# Substitutions in a nanobody against a DUF3293 protein

The nanobody covered a surface on a DUF3293 domain-containing protein from an Opitutae bacterium, centred on an acidic helical turn, the hydrophobic strand after it and a neighbouring loop. All structures and binding outcomes here were computed, and none came from an assay.

Target sequence: MNREYFKTIFLIPKIPEFWPVEFAIITANNPMDVKLPDQENDLRNQKLFDKIRDKVFLNIVGSSPDRSHQEHSFALTCSIQEAIQIGEEFEQRAVFYVREGMLKLIECSSSKSQEMGSFEDRLLLG

Starting nanobody: EVQLLESGGGLVQPGGSLRLSCAASGRTSGIRRMAWFRQAPGKERELVSEIIKSGVINYADSVKGRFTISRDNSKNTLYLQMNSLKPEDTAVYYCNAQATVRLRVYEYWGQGTLVTVSS

Co-folded model of the target and the binder:
């Protein structure tokens, strides 16, 4: 698993009124970690948005700490099984999952998870 | 609640140096990011530099190599060492902090300190 996943911070555009109790953080950007042009990534994320538009979700950005790599993502209310299914559909190596404030990384192909500590420690505005 | 108080601004000639300080007080334990912003007359406020909780430091391209951000955790004080100052650095400099408590992000701003670089 790419060690850069473990350094991820999460950026929100504005303070949400509430957070789901449990949620996944999923992007359609850069399938299998292959960097795509921004326009192609936007189209992939539009397809993901269309799939989840009637569900409870928030916009969120997964970012490297130096902000040099950012992926527009969705904080989506769903089960772990749903998160893995969506991650696989959009060709993602892994998805993030948050339960009771604790963040973990879930490898889609194996369903194996690794703990990443407190979600709020990685949460910033913008 | 967090209060931020900047100091160290003033008038300096081009090529000179200034050191800004920002003392943070109040409920500081949740701070995840501190930053310096600046706003020149007629321009939008822009990020100058930041330190995030992991210790990673970022700089705006226009100040790299000239400005150094640092933090003294024992004093809850953020610093900005500004060297090789240019007239283009003239602005009000603002201290900013983001704190997260129970998944709520709070943003705090100081009142600003004026830096004037004039020949």

The turn carried the target's Glu120 and Asp121, the strand Leu123 to Leu125, and the loop Pro65 to Arg67. Numbering is sequential along each chain, without an antibody scheme. Substitutions always refer to the binder, and each mutant was built from and compared with the baseline, the best design up to that point.

## The acidic turn and its flanks

The first mutant combined R32K and R33K in CDR1 with N58Y in CDR2. Arg32 had formed salt bridges with the target's Glu120 and Asp121, Arg33 lay against Leu124 near the like-charged Arg67, and Asn58 hydrogen-bonded to the Pro65 backbone. With these substitutions, predicted binding was far worse. No reliable complex emerged, so the cause was unclear, but conserving the positive charges had not sufficed.

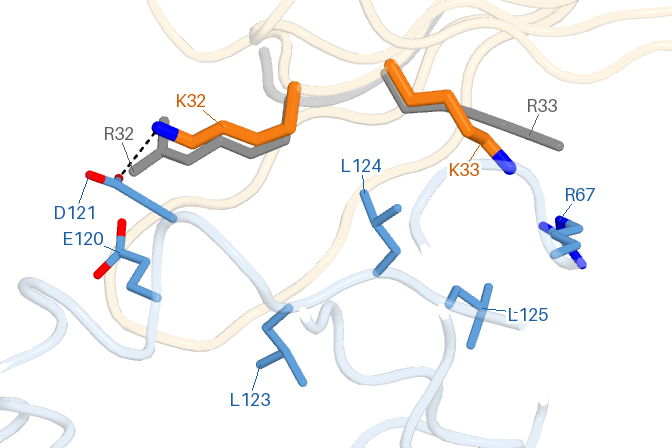
R32K and R33K near the target's Arg67, Glu120, Asp121 and Leu124, with old side chains gray, new ones orange and target residues blue. Dashes in these pictures mark polar contacts in a single prediction; the text counts only contacts that most of the models share.

K53W replaced a CDR2 salt bridge to the target's Asp121, and R102N altered a CDR3 residue whose backbone bonded to Glu120. The predicted consequence was improved binding, and both entered the baseline. Trp53 rested against Asp121 and Arg122, while Asn102 kept the backbone bond, although the binder's Thr100 lost its bond to Leu123. A broad ring may have offered more than an exposed ion pair.

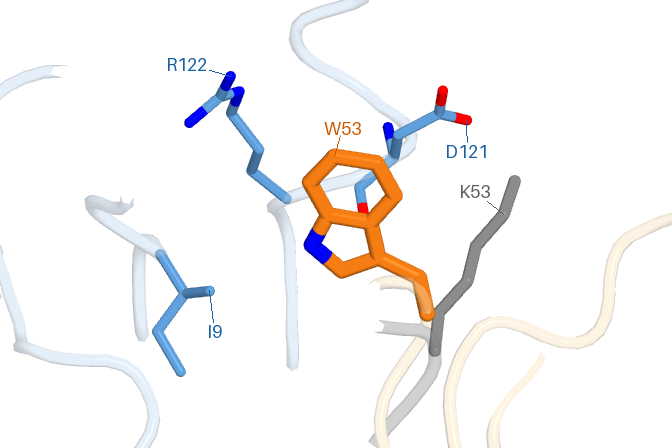
K53W beside the target's Ile9, Asp121 and Arg122.

R32L, Q98L, T100Y and L103F came next. Besides the Arg32 salt bridges, they affected Gln98, bonded to the target's Leu125 backbone, Thr100, against Glu120, and Leu103, against Trp19, Phe119 and Glu120. For predicted binding, the set was strongly detrimental. The nanobody could not be placed reliably, perhaps because of lost polar bonds or added bulk.

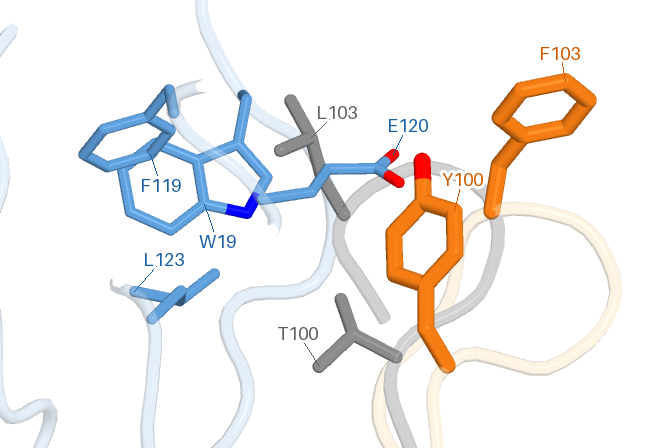
L103F and T100Y, laid onto the earlier design's pose, near the target's Trp19, Phe119, Glu120 and Leu123.

R32S and L103V shortened two of the same side chains, while R104K replaced an arginine bonded to the target's Glu17 backbone. Together they greatly weakened the predicted interaction. The binding geometry was again uncertain, though valine might have reached the target's aromatic rings less well than leucine.

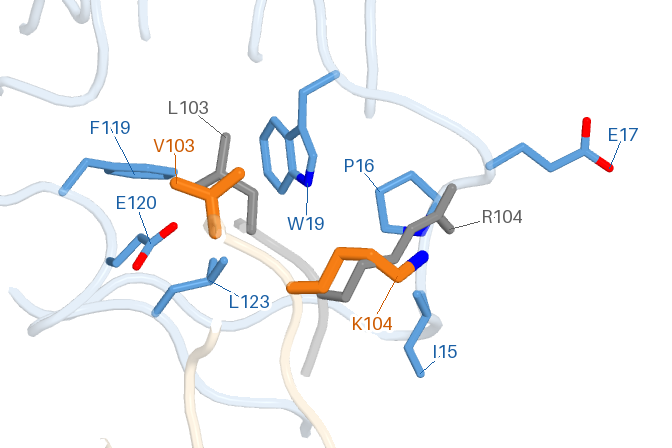
L103V and R104K, laid onto the earlier design's pose, near the target's Glu17, Trp19 and Phe119.

## The CDR1 and CDR2 edges and the strand backbone

G30R added a side chain where CDR1 had no stable contact, and V56W enlarged a CDR2 residue touching the target's Pro65. With both in place, the binder was predicted to bind about equally well, and neither was retained. Arg30 formed a salt bridge with Glu120, and Trp56 covered Pro65 and Asp66. The contacts did not explain the absence of a gain.

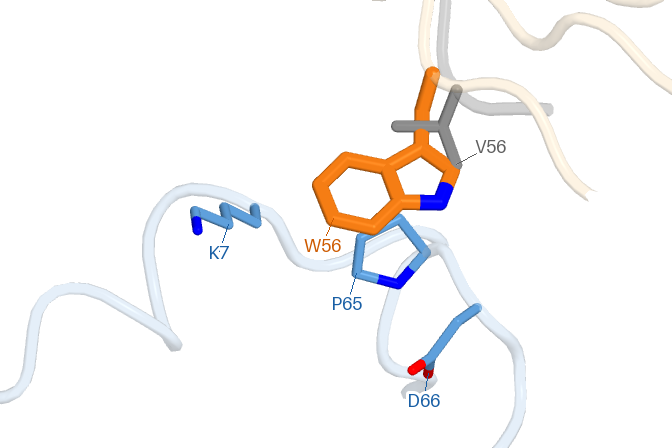
V56W near the target's Lys7, Pro65 and Asp66.

G30R was then combined with R32V, which removed the original salt bridges, and T100N, at the threonine beside the target's Glu120. Predicted binding improved, and all three were carried forward. Arg30 now paired with Glu120 and Asp121, Val32 lay against Asp121 and Leu124, and Asn100 bonded to the backbone of Glu120 and Leu123. The binder's Ile52 and Gln98 also gained contacts with the strand. Moving the charge outward may have allowed a closer fit, with asparagine's amide satisfying exposed backbone groups.

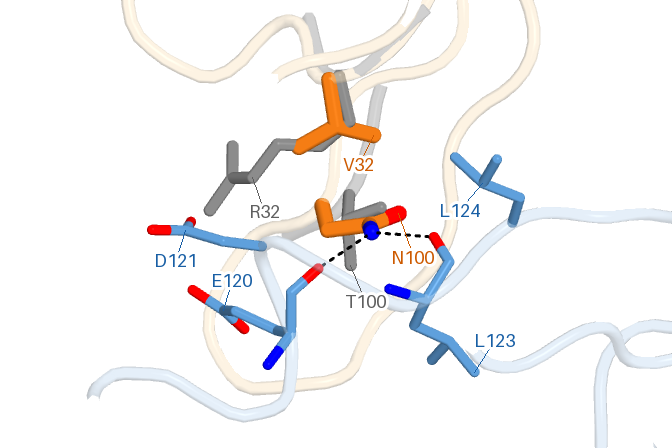
R32V and T100N against the target's Glu120, Asp121, Leu123 and Leu124.

R30L, W53H and N58S altered the new salt bridges, the ring against the target's Asp121 and Arg122, and the bond to Pro65. The combination was highly detrimental to modelled binding. Leu30 made no lasting contact, His53 kept only Asp121, and Ser58 merely grazed Pro65 and Asp66. These shorter side chains probably could not span the same gaps.

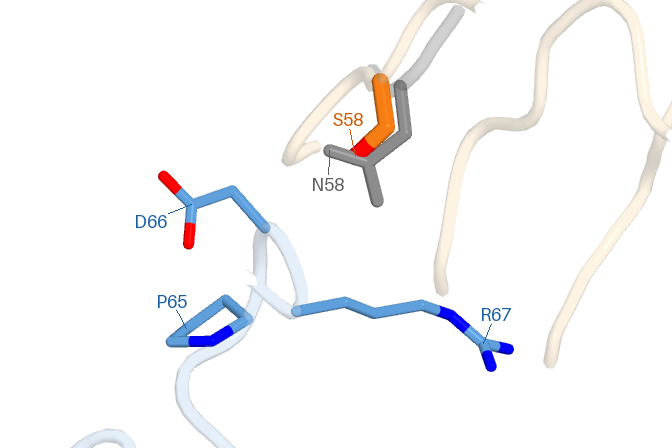
N58S beside the target's Pro65, Asp66 and Arg67.

R30G and N100T restored starting residues, giving up the salt bridges and the backbone-binding amide, while W53R replaced the ring over the target's Asp121 and Arg122. The predicted interaction weakened sharply. No dependable arrangement was found, suggesting that a positive charge at binder position 53 could not offset the losses.

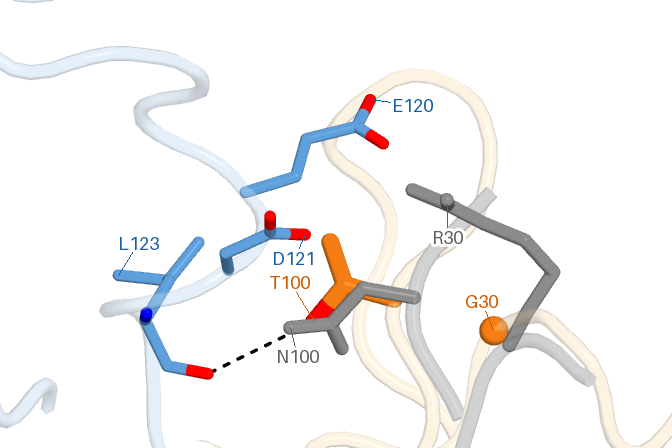
N100T and R30G near the target's Glu120, Asp121 and Leu123.

R30K exchanged the arginine paired with the acidic turn, and V56W was revisited at the target's Pro65. In CDR3, Y106F changed a residue without stable contacts, and E107Q one touching Leu125. With these four, the binder was predicted to bind better, and the mutant became the baseline. Lys30 only brushed Glu120, Trp56 added Asp66, Phe106 stayed clear and Gln107 kept Leu125, while the binder's Val32 left Leu124. The salt bridges thus appeared dispensable here. Wider loop coverage or removal of a negative charge may have helped, but neither was isolated.

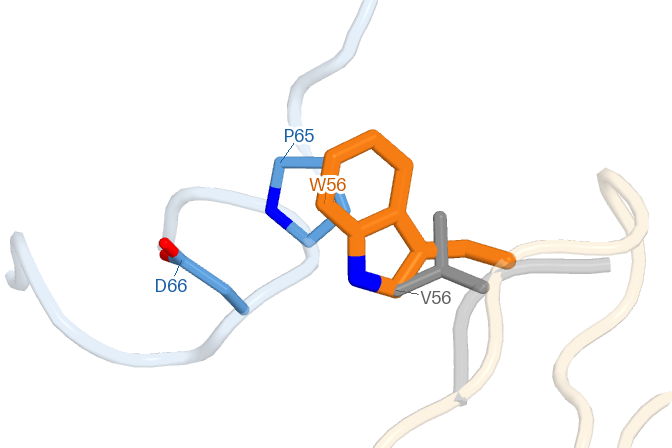
V56W against the target's Pro65 and Asp66.

## The centre of the interface

V32H, W56N and N100Y replaced the valine at the target's Asp121, the ring over Pro65 and Asp66, and the amide bonded to Glu120 and Leu123. The computed result was much poorer binding. No credible complex was obtained; the new rings may have crowded the turn.

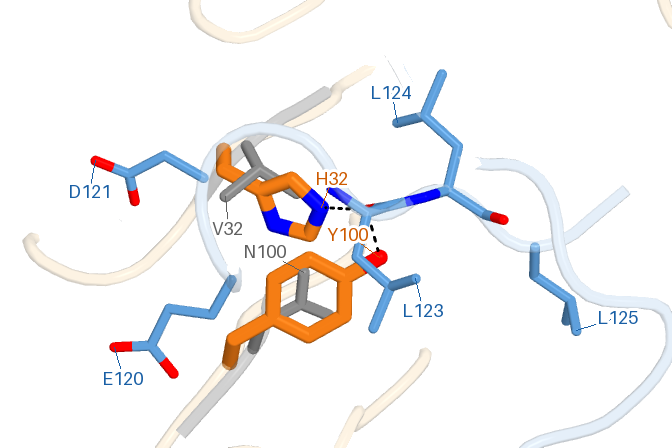
N100Y and V32H near the target's Glu120, Asp121 and Leu123 to Leu125.

The next mutant carried V32Q at the target's Asp121, R33Y at Leu124, V101I at a marginal Glu120 contact, and L103F at Trp19 and Phe119. For predicted binding, these were very unfavorable. Gln32 hydrogen-bonded to Asp121, Tyr33 kept Leu124 without the like-charge pairing, Ile101 remained marginal, and Phe103 additionally reached the target's Gly101. However, the binder's Gln98 lost its Leu123 bond and Trp56 left Asp66. The larger side chains may have shifted the fit, although the contacts explained the drop only partly.

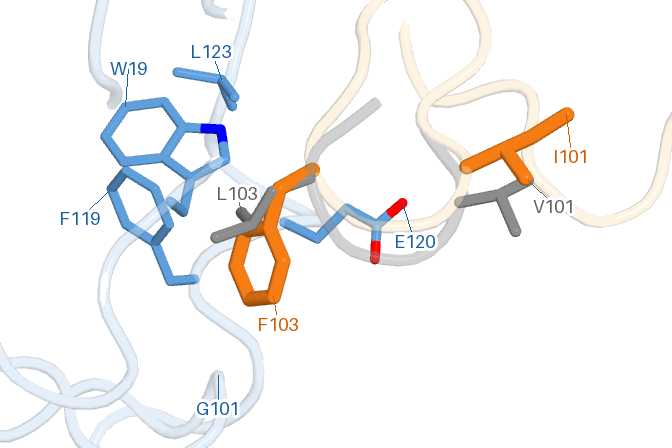
L103F and V101I near the target's Trp19, Gly101, Phe119 and Glu120.

V32F enlarged the residue against the target's Asp121, and N58D changed the amide bonded to the Pro65 backbone. The pair severely weakened the predicted interaction and left the binder's placement unresolved. Phenylalanine may have been too large, while aspartate cannot donate the same hydrogen bond and would sit near the target's acidic Asp66.

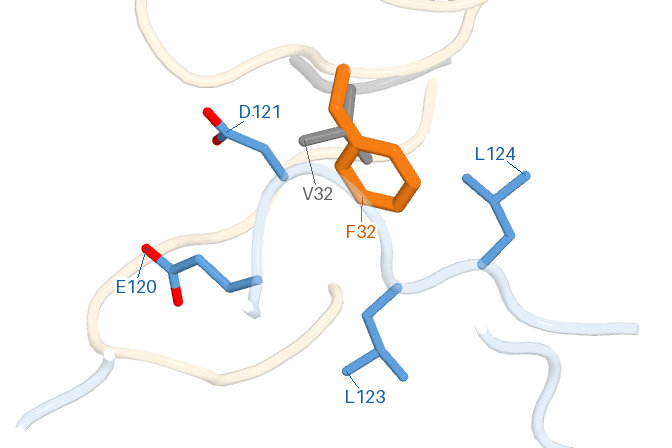
V32F, laid onto the earlier design's pose, near the target's Glu120, Asp121, Leu123 and Leu124.

## The CDR2 tip and the CDR3 contacts

S54G and I57K changed CDR2 residues that had no stable target contact. With both made, predicted binding was better, and both joined the baseline. Neither new residue engaged the target, but the binder's Trp53 and Trp56 both reached Lys7, with Trp56 leaving Asp66. The effect was presumably indirect, perhaps through glycine letting the loop turn differently.

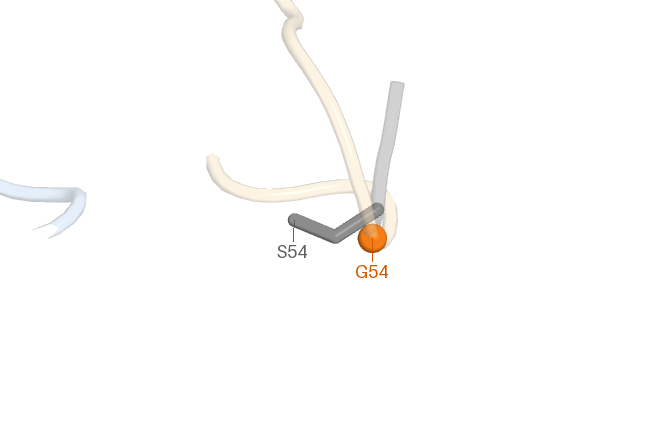
S54G, with no target residue close enough to be drawn.

N100V removed the amide bonded to the target's Glu120 and Leu123, and V101G trimmed a residue grazing Glu120. Modelled binding worsened greatly. Val100 touched Glu120 without either bond, Gly101 of the binder stayed marginal, and Trp53 lost a contact with the target's Ile9. Valine's inability to hydrogen-bond through its side chain was a likely cause, though glycine may also have loosened CDR3.

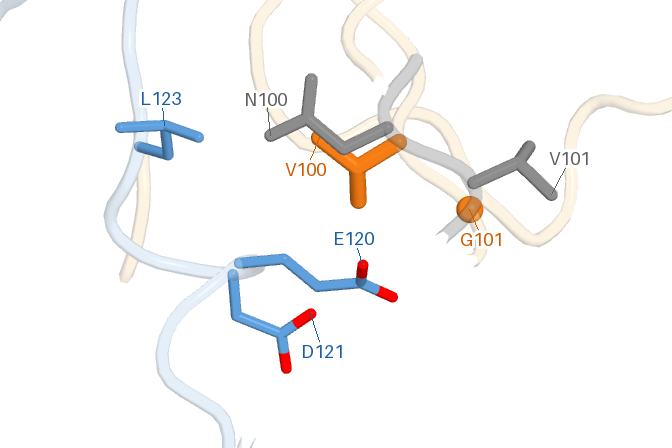
N100V and V101G beside the target's Glu120, Asp121 and Leu123.

W53E and W56V removed the rings covering the target's Lys7, Ile9, Pro65, Asp121 and Arg122, while V105Q and Q107I changed residues touching Ile15 and Leu125, respectively. The set was strongly detrimental to predicted binding. Glu53 faced the like-charged Asp121, and Val56 kept only Pro65. Gln105 added Ile12 and Leu123, and Ile107 retained Leu125, but these apparently could not offset repulsion and lost aromatic coverage.

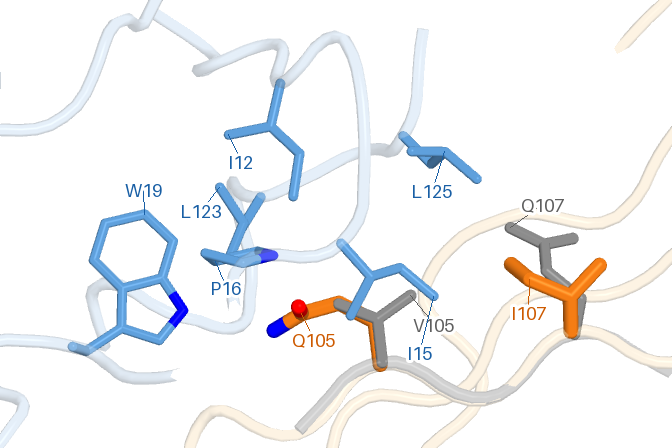
V105Q and Q107I near the target's Ile12, Ile15, Leu123 and Leu125.

W53K and W56T replaced the same rings, alongside N100V at the backbone-binding amide and V105I at the target's Ile15. The predicted interaction became far weaker. Lys53 regained the Asp121 salt bridge, Thr56 kept only Pro65, and Ile105 met Ile12, Leu123 and Leu125. Both Val100 and the binder's Gln98 lacked bonds to Leu123, and Ile52 left Ile9 and Pro65. The lost rings and backbone bonds probably outweighed the new contacts.

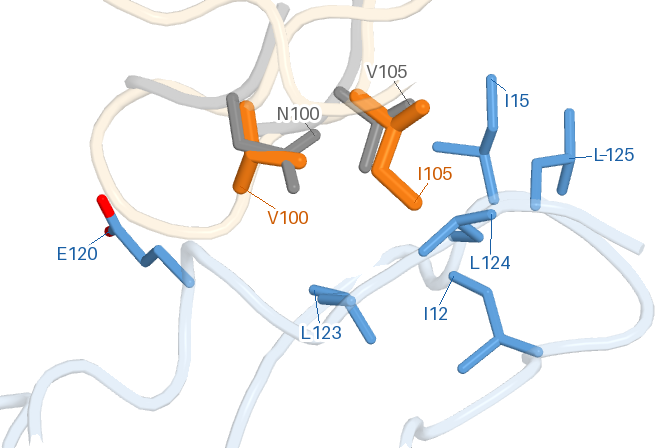
V105I and N100V near the target's Ile12, Ile15, Glu120 and Leu123 to Leu125.

## The overall interface

The best design was the baseline formed by adding S54G and I57K. It also carried G30K, R32V, K53W, V56W, T100N, R102N, Y106F and E107Q relative to the start, and was predicted to bind far better, with a confidently modelled interface.

Final nanobody: EVQLLESGGGLVQPGGSLRLSCAASGRTSKIVRMAWFRQAPGKERELVSEIIWGGWKNYADSVKGRFTISRDNSKNTLYLQMNSLKPEDTAVYYCNAQANVNLRVFQYWGQGTLVTVSS

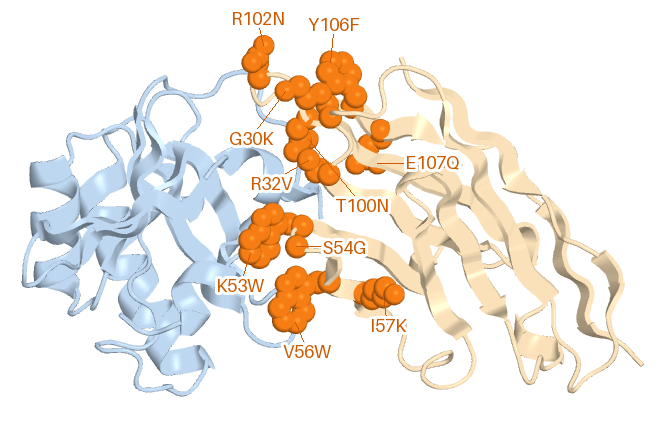
The whole final complex, with the target pale blue, the binder pale orange and side chains differing from the start as orange spheres.

Because substitutions were made in groups, preferences at single positions remain inferences. The predictions favored binder amides at positions 98 and 100 for the target backbone at Glu120 and along the strand, and Asn58 for the Pro65 backbone. They favored tryptophans at 53 and 56 to cover the target's Lys7, Ile9, Pro65 and Arg122, with glycine at 54 and lysine at 57 nearby. A compact valine suited position 32 beside Asp121, accompanied by a basic residue at 30. Leu103 suited the target's Trp19 and Phe119, and the binder's untested Glu50 supplied a salt bridge to Arg67.

The predictions disfavored mutants with rings at 32, 100 or 103, acids at 53 or 58, valine at 100, or replacements for either tryptophan. Overall, they favored backbone hydrogen bonds and well-fitted nonpolar surface over additional salt bridges to the acidic turn.